The nanobody covered a surface of Lipomycetaceae gluconokinase where a glycine-rich loop lies among helices bearing both charged and hydrophobic side chains.

Target sequence: MSHSYTVWVVAGPAGCGKTTVAEFLSKELDAPYVEGDSLHSAENIHKMSIGIALTDDDREPWLKKIVPETFHSIKAQSKPEGQHYGIVTCSALKKKYRDVIRASIRELRDRYGVSVGVRFLFMSMDEEVLLERVRGRQGHYMKESMVASQLRIQELPTVSEIDSVYLNVTHKTPDEVNKLAMQAVRSLP

Starting nanobody sequence: QVQLVESGGGLVQPGGSLRLSCAASGFIFVIRGMNWVRQPPGKGLEWVSGINGPGIETVYADSVEGRFTIIRDNDKKMVYLQMTSLKTEDTAVYYCAKDEDSDGSFGGFDFDHEGQGTQVTVSS

Structure prediction before any mutation:
Amino acid sequence: MSHSYTVWVVAGPAGCGKTTVAEFLSKELDAPYVEGDSLHSAENIHKMSIGIALTDDDREPWLKKIVPETFHSIKAQSKPEGQHYGIVTCSALKKKYRDVIRASIRELRDRYGVSVGVRFLFMSMDEEVLLERVRGRQGHYMKESMVASQLRIQELPTVSEIDSVYLNVTHKTPDEVNKLAMQAVRSLP
Amino acid sequence: QVQLVESGGGLVQPGGSLRLSCAASGFIFVIRGMNWVRQPPGKGLEWVSGINGPGIETVYADSVEGRFTIIRDNDKKMVYLQMTSLKTEDTAVYYCAKDEDSDGSFGGFDFDHEGQGTQVTVSS
Repeated sequence: MSHSYTVWVVAGPAGCGKTTVAEFLSKELDAPYVEGDSLHSAENIHKMSIGIALTDDDREPWLKKIVPETFHSIKAQSKPEGQHYGIVTCSALKKKYRDVIRASIRELRDRYGVSVGVRFLFMSMDEEVLLERVRGRQGHYMKESMVASQLRIQELPTVSEIDSVYLNVTHKTPDEVNKLAMQAVRSLP
Repeated sequence: QVQLVESGGGLVQPGGSLRLSCAASGFIFVIRGMNWVRQPPGKGLEWVSGINGPGIETVYADSVEGRFTIIRDNDKKMVYLQMTSLKTEDTAVYYCAKDEDSDGSFGGFDFDHEGQGTQVTVSS
């Protein structure tokens, strides 16, 4: 049996439980977990530290690291033949960001001659339910809902994004979300 | 490994002041929103305050706004909660909490890590 490498990007707006799902998948698949924010350059970290928003030019070098760095973590495990997985978190809210990540796969294949794929698990929730959850908290009201802002700017996977599974976490417990996340992984080997 | 260590709790009279500290390690501190949450006796967790990575934007629960101030020191990787005009209802274990993601720094919605907590008791 040949080696097959698949990097799963756990994507979507903040607050949808990406870290919980990524840790669950890492355990269930015996896969390394890479936190995507850890891959930012010192320049990007500095800009963010002084309140300057990153541009798409700032993001591009970072996005290009997402798959290769995760792939290298898989290789470091030195497992025998079969399917090998790596898990990485990255919001990847817009299709153009996901396309940069996809393009990094071609460069990896060309440079190293390896069979590697990328998949996206895009997590999100209904805005109506977000508002209901915020109002239902014990006296807890945010002056501004940042999650609602991200829900408005996000670009859900399109029909042409055949490497992607959309997971709506609305009204689901963490255990239910984890189960659905694992089903998504099994559906796109 | 992410570690958050709270300190500075204690016994204080109503109307008093107290400053809580949280030492953070194991993640890129400056790009993560940080929060204080509390657990009053016999109750669940309630969110108190949040601060974005740069320390420019702060948010407070209505019950503490005007009395509490959240501050961060990115060089020392510290978060503080300056509490004034303390009331008996502020009695709780206070926890420092890290936001899940750097993209949406805001208060109190979904944390992925919390510390061990520090006890604040406000009584006569």

Residues were numbered sequentially along each chain, rather than by an antibody scheme. All structures and binding outcomes described here were computed predictions, not measurements. Each mutant was made from, and compared with, the best design so far, termed the baseline.

Swapping in Ser102Ala gave a stronger predicted binder and set a new baseline. The serine had hydrogen-bonded to target Asp37 through both backbone and side chain. Alanine kept the backbone bond and rested against the aspartate, suggesting that the hydroxyl was dispensable. Binder Val59 also gained contact with target Met142.

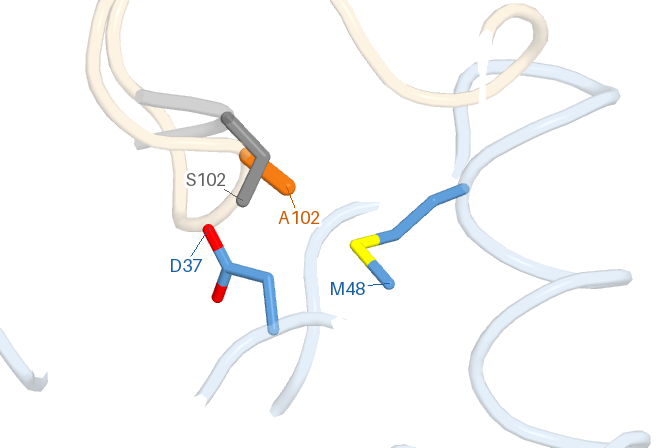
Ser102Ala near target Asp37 and Met48, with the old side chain gray, the new one orange and target residues blue. In every panel, a dashed line is a polar contact in that particular model; the discussion ignores those that don't recur across predictions.

The predicted outcome for Ser105Pro was a gain, and the mutation was retained. A hydrogen bond to target Gln150 gave way to packing against Ala14, Met146, Val147 and Gln150, while binder Val59 lost its new contact. The nonpolar ring probably suited this largely hydrophobic patch and may also have stiffened the binder's loop.

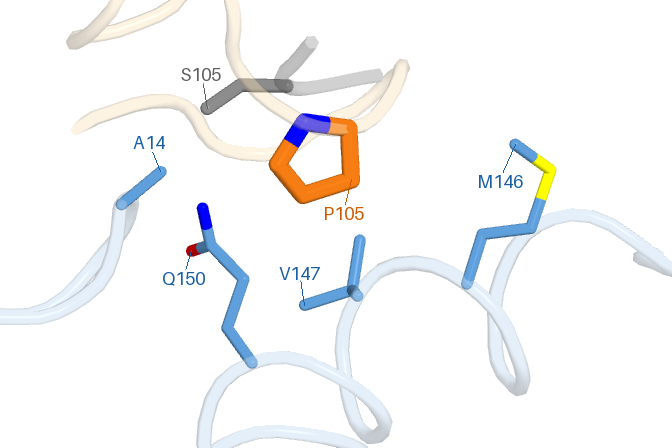
Ser105Pro with target Ala14, Met146, Val147 and Gln150.

Taken as a pair, Gly108Asp+Phe111Arg appeared to disfavor binding in the model and was discarded. Asp108 still bonded to the backbone of target Gly15 and touched Ala14, but Arg111 lost the phenylalanine's packing against target Arg133. Binder Glu100 also lost its salt bridge to target Lys18. Repulsion between the arginines may have contributed, although neither mutation was tested alone.

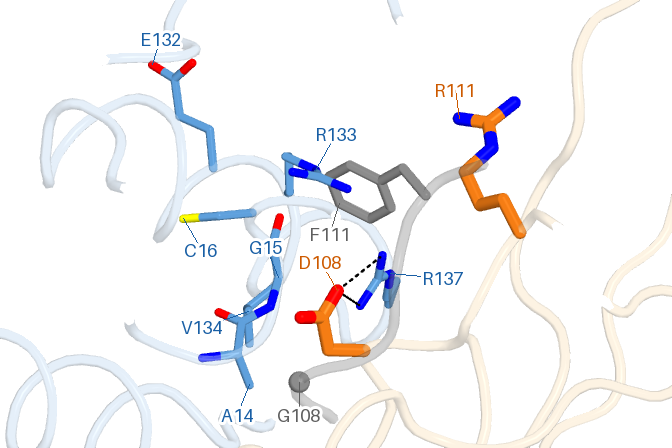
Gly108Asp+Phe111Arg with target Ala14, Gly15, Arg133 and neighboring residues.

Ile31Tyr+Phe111Asn, applied to the baseline, yielded a far looser predicted binder and was rejected. Ile31 had lain against target Ile45 and Met48, and Phe111 against Arg133. The mutant could not be placed reliably on the target, so no new contacts were available to explain the loss or divide it between the mutations.

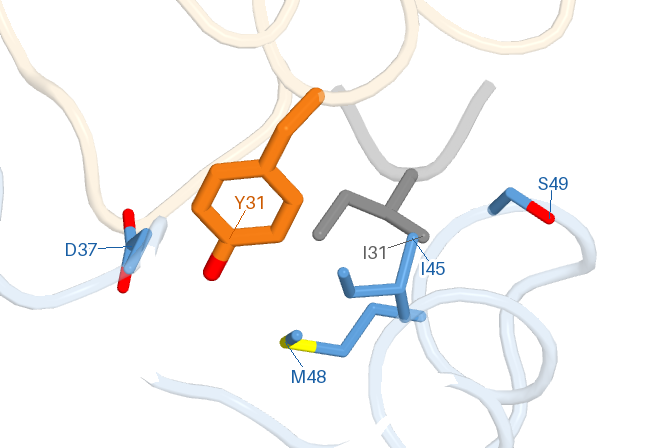
Ile31Tyr with target Asp37, Ile45, Met48 and Ser49.

Introducing Asp103Gly left a weaker predicted binder, and the baseline stood. The aspartate had formed a salt bridge with target Arg59, whereas glycine made no lasting contact. Loss of the charge pair, perhaps with added loop flexibility, was the likely cause.

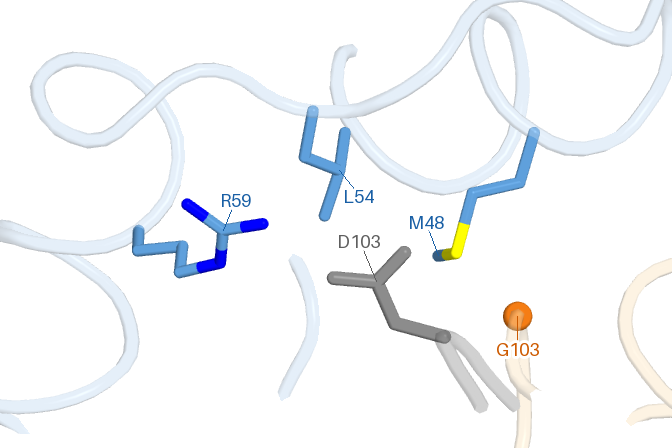
Asp103Gly with target Met48, Leu54 and Arg59.

The computed outcome for Gly107Tyr was a loss, so glycine stayed. It had only grazed target Val134 and Val147, and tyrosine added a backbone hydrogen bond to target Lys143. Binder Phe109 gained packing, but Pro105 parted from target Val147 and Gln150, and binder Asp101 lost a bond to the backbone of target Ala14. The extra bulk seemed to disturb neighboring contacts.

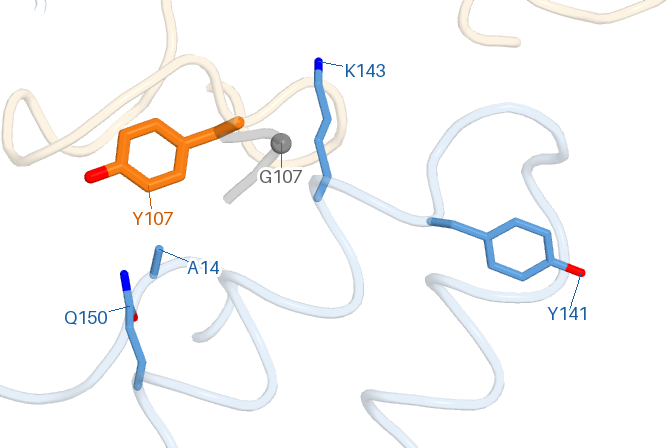
Gly107Tyr with target Ala14, Tyr141, Lys143 and Gln150.

Taken on its own, Glu100Ala was predicted to disfavor binding and was dropped. The glutamate had hydrogen-bonded to the target backbone from Gly15 through Thr19 and paired with Lys18. Alanine merely brushed target Thr19, Glu35 and Asp37. Glycine-rich loops of this kind commonly cradle phosphate, and the carboxylate probably satisfied the same preference for an anion.

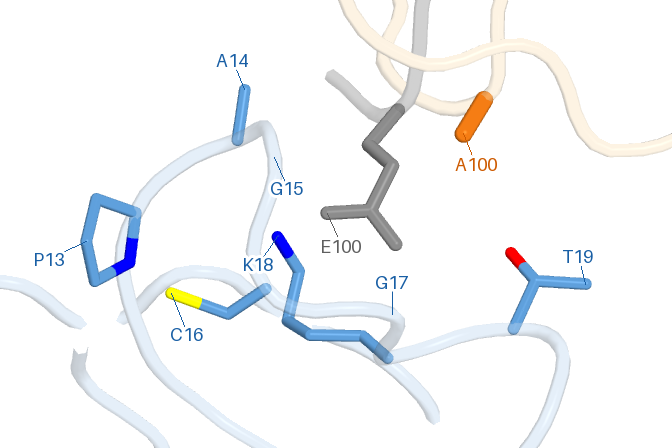
Glu100Ala with target residues Pro13 through Thr19.

Applying Pro54Gly+Asp103Tyr yielded a much looser binder in the prediction, and neither mutation was kept. Pro54 had touched target Ser49, and Asp103 had paired with Arg59. No trustworthy binding arrangement emerged to explain the size of the loss. Tyrosine, like glycine earlier, lacked the charge for that salt bridge, but its share was not isolated.

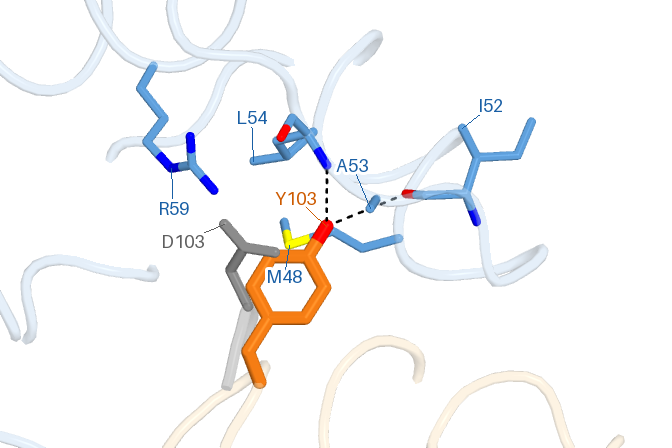
Asp103Tyr with target Met48, Leu54, Arg59 and neighboring residues.

Swapping in Glu100Val left a far weaker predicted binder, which was set aside. Like alanine, valine gave up the backbone bonds and the bridge to target Lys18, and scarcely reached Thr19, Glu35 and Asp37. Added packing by binder Pro54 and Phe109 did not compensate. A branched hydrophobic group may have fitted this polar site even less well than a methyl.

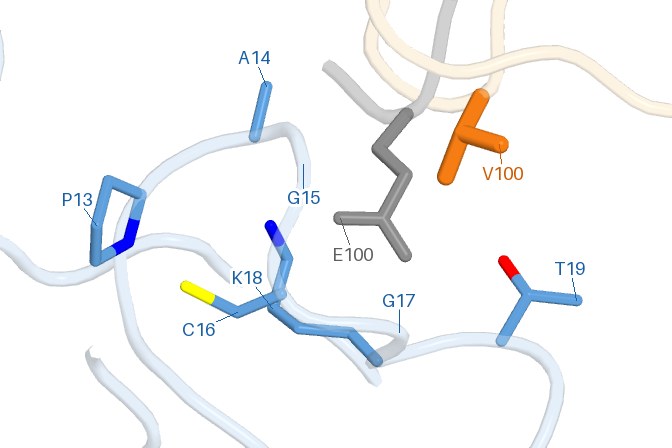
Glu100Val with target residues Pro13 through Thr19.

Against the baseline, the predicted outcome for Ile56Thr was a wash, and isoleucine was retained. Its marginal contact with target Ile50 disappeared, while binder Pro54 picked up contact with that residue. Position 56 seemed peripheral to the interface.

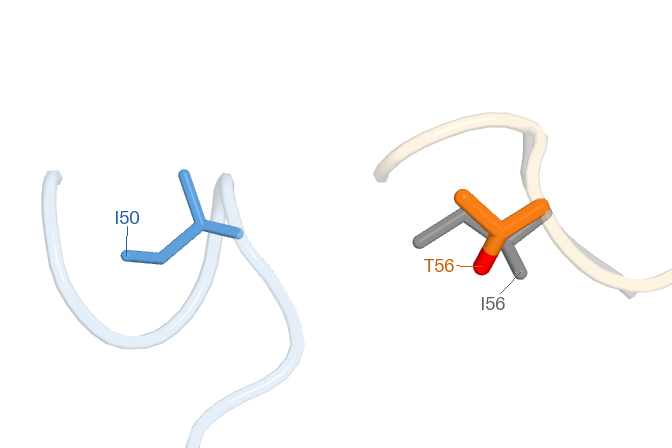
Ile56Thr with target Ile50.

By itself, Arg32Tyr appeared binding-neutral in the model and was not adopted. Salt bridges to target Glu35 and Asp37 were replaced by packing against Asp37, and binder Pro54 again reached target Ile50. Either the bridges contributed little net stability or the new packing offset their loss.

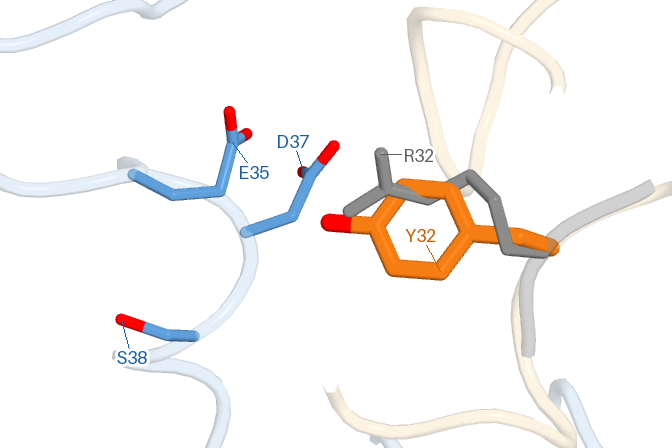
Arg32Tyr with target Glu35, Asp37 and Ser38.

Gly53Ala+Asp110Phe, applied to the baseline, yielded a tighter predicted binder, and both mutations were carried forward. Asp110 had touched target Gly17 and hydrogen-bonded to Thr20, whereas phenylalanine settled against Ala14, Val134 and Val147. Binder Ala53 lightly met target Met48 and Ser49, where glycine had made no stable contact, and binder Pro54 gained target Ile50. Burial of the aromatic ring was a plausible explanation, but the mutations were not tested separately.

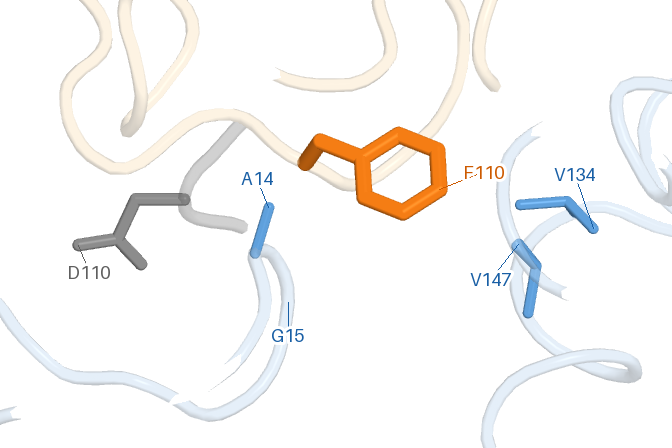
Asp110Phe with target Ala14, Gly15, Val134 and Val147, the previous binder superimposed on the new pose.

Substituting Phe106Ile left a weaker predicted binder, so phenylalanine remained. Its ring had rested on target Lys143 and Met146, which isoleucine hardly reached. Binder Glu100, Pro105 and Phe110 also shed contacts, suggesting that the larger ring helped seat the surrounding loop.

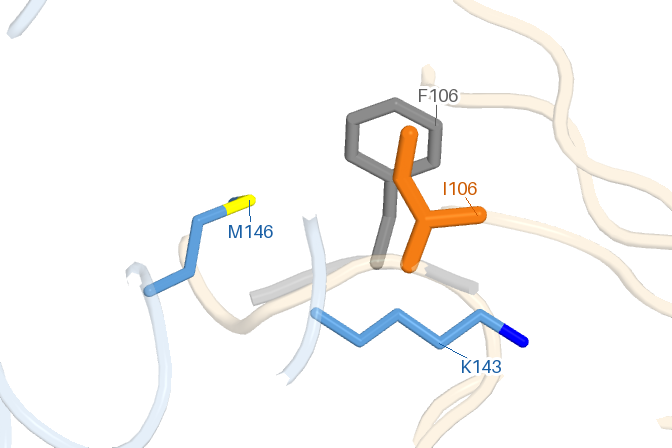
Phe106Ile with target Lys143 and Met146.

The modelled outcome for Asp101Ser+Phe106Asn was a loss, leaving the baseline unchanged. Asp101 had paired with target Lys18, bonded to Ser91 and packed against Ala14, though it lay near the like-charged Asp37. Serine only skimmed Ala14 and Asp37, and Asn106 lost hold of target Lys143 and Met146. Any relief of repulsion was apparently outweighed, with either mutation possibly responsible.

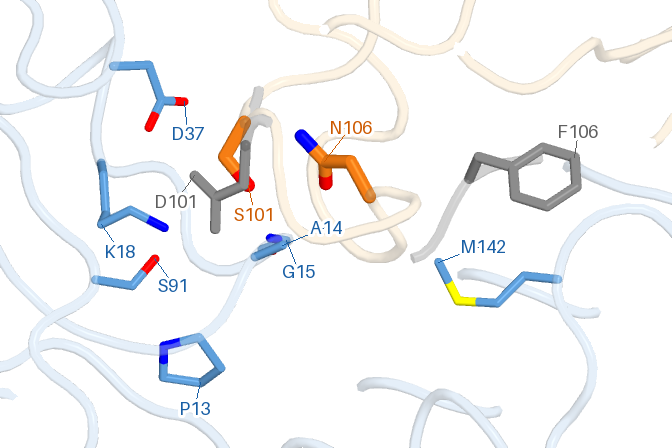
Asp101Ser+Phe106Asn with target Ala14, Lys18, Asp37, Ser91 and Met142.

Taken together, Gly53's replacement changed again as Ala53Trp+Pro105Tyr was predicted to disfavor binding strongly, and the pair was rejected. Trp53 turned alanine's light contacts into a hydrogen bond to the backbone of target Met48 and packing against Ser49. Tyr105, however, left proline's site on target Ala14, Met146 and Gln150 and only grazed the target's own Ala53 and Arg59. The binder shifted, losing hydrogen bonds to target Thr19 and Ser91, perhaps because one or both large rings did not fit.

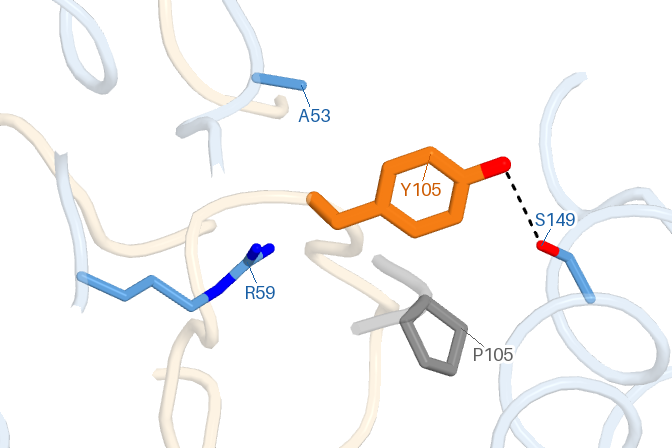
Pro105Tyr with target Ala53, Arg59 and Ser149, the previous binder superimposed on the new pose.

The best design overall carried Gly53Ala+Ser102Ala+Ser105Pro+Asp110Phe. It was predicted to bind far better than the starting nanobody, and its interface was modelled with confidence.

Final nanobody sequence: QVQLVESGGGLVQPGGSLRLSCAASGFIFVIRGMNWVRQPPGKGLEWVSGINAPGIETVYADSVEGRFTIIRDNDKKMVYLQMTSLKTEDTAVYYCAKDEDADGPFGGFFFDHEGQGTQVTVSS

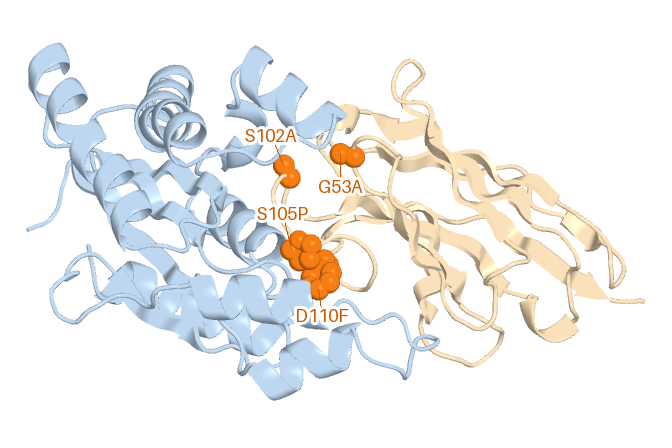
The final complex, with the target pale blue, the binder pale orange and side chains that differ from the start shown as orange spheres.

On this target, the predictions favored a long binder loop combining acidic anchors with hydrophobic packing. Glu100 served the target's glycine-rich loop region and Lys18, and Asp103 paired with target Arg59. Binder Asp101 also engaged Lys18, although it was never mutated alone. The preferred nonpolar residues were a small alanine at 102, proline at 105 against target Ala14, Met146 and Gln150, and phenylalanine at 106 against Lys143 and Met146. Phenylalanine at 110, covering target Ala14, Val134 and Val147, was favored together with alanine at 53. Outside the loop, binder Ile28, Val30, Ile31 and Pro54 supplied packing on and around the target helix bearing Ile45 and Ser49, while positions 32 and 56 tolerated the substitutions tried.

The predictions argued against removing the acidic anchors, shrinking Phe106 or placing a bulky residue at 107. Paired mutations that replaced Phe111 with a polar residue, or put large aromatics at 53 and 105, were also disfavored. New contacts generally did not help when they came at the expense of those made by binder Glu100 and Pro105.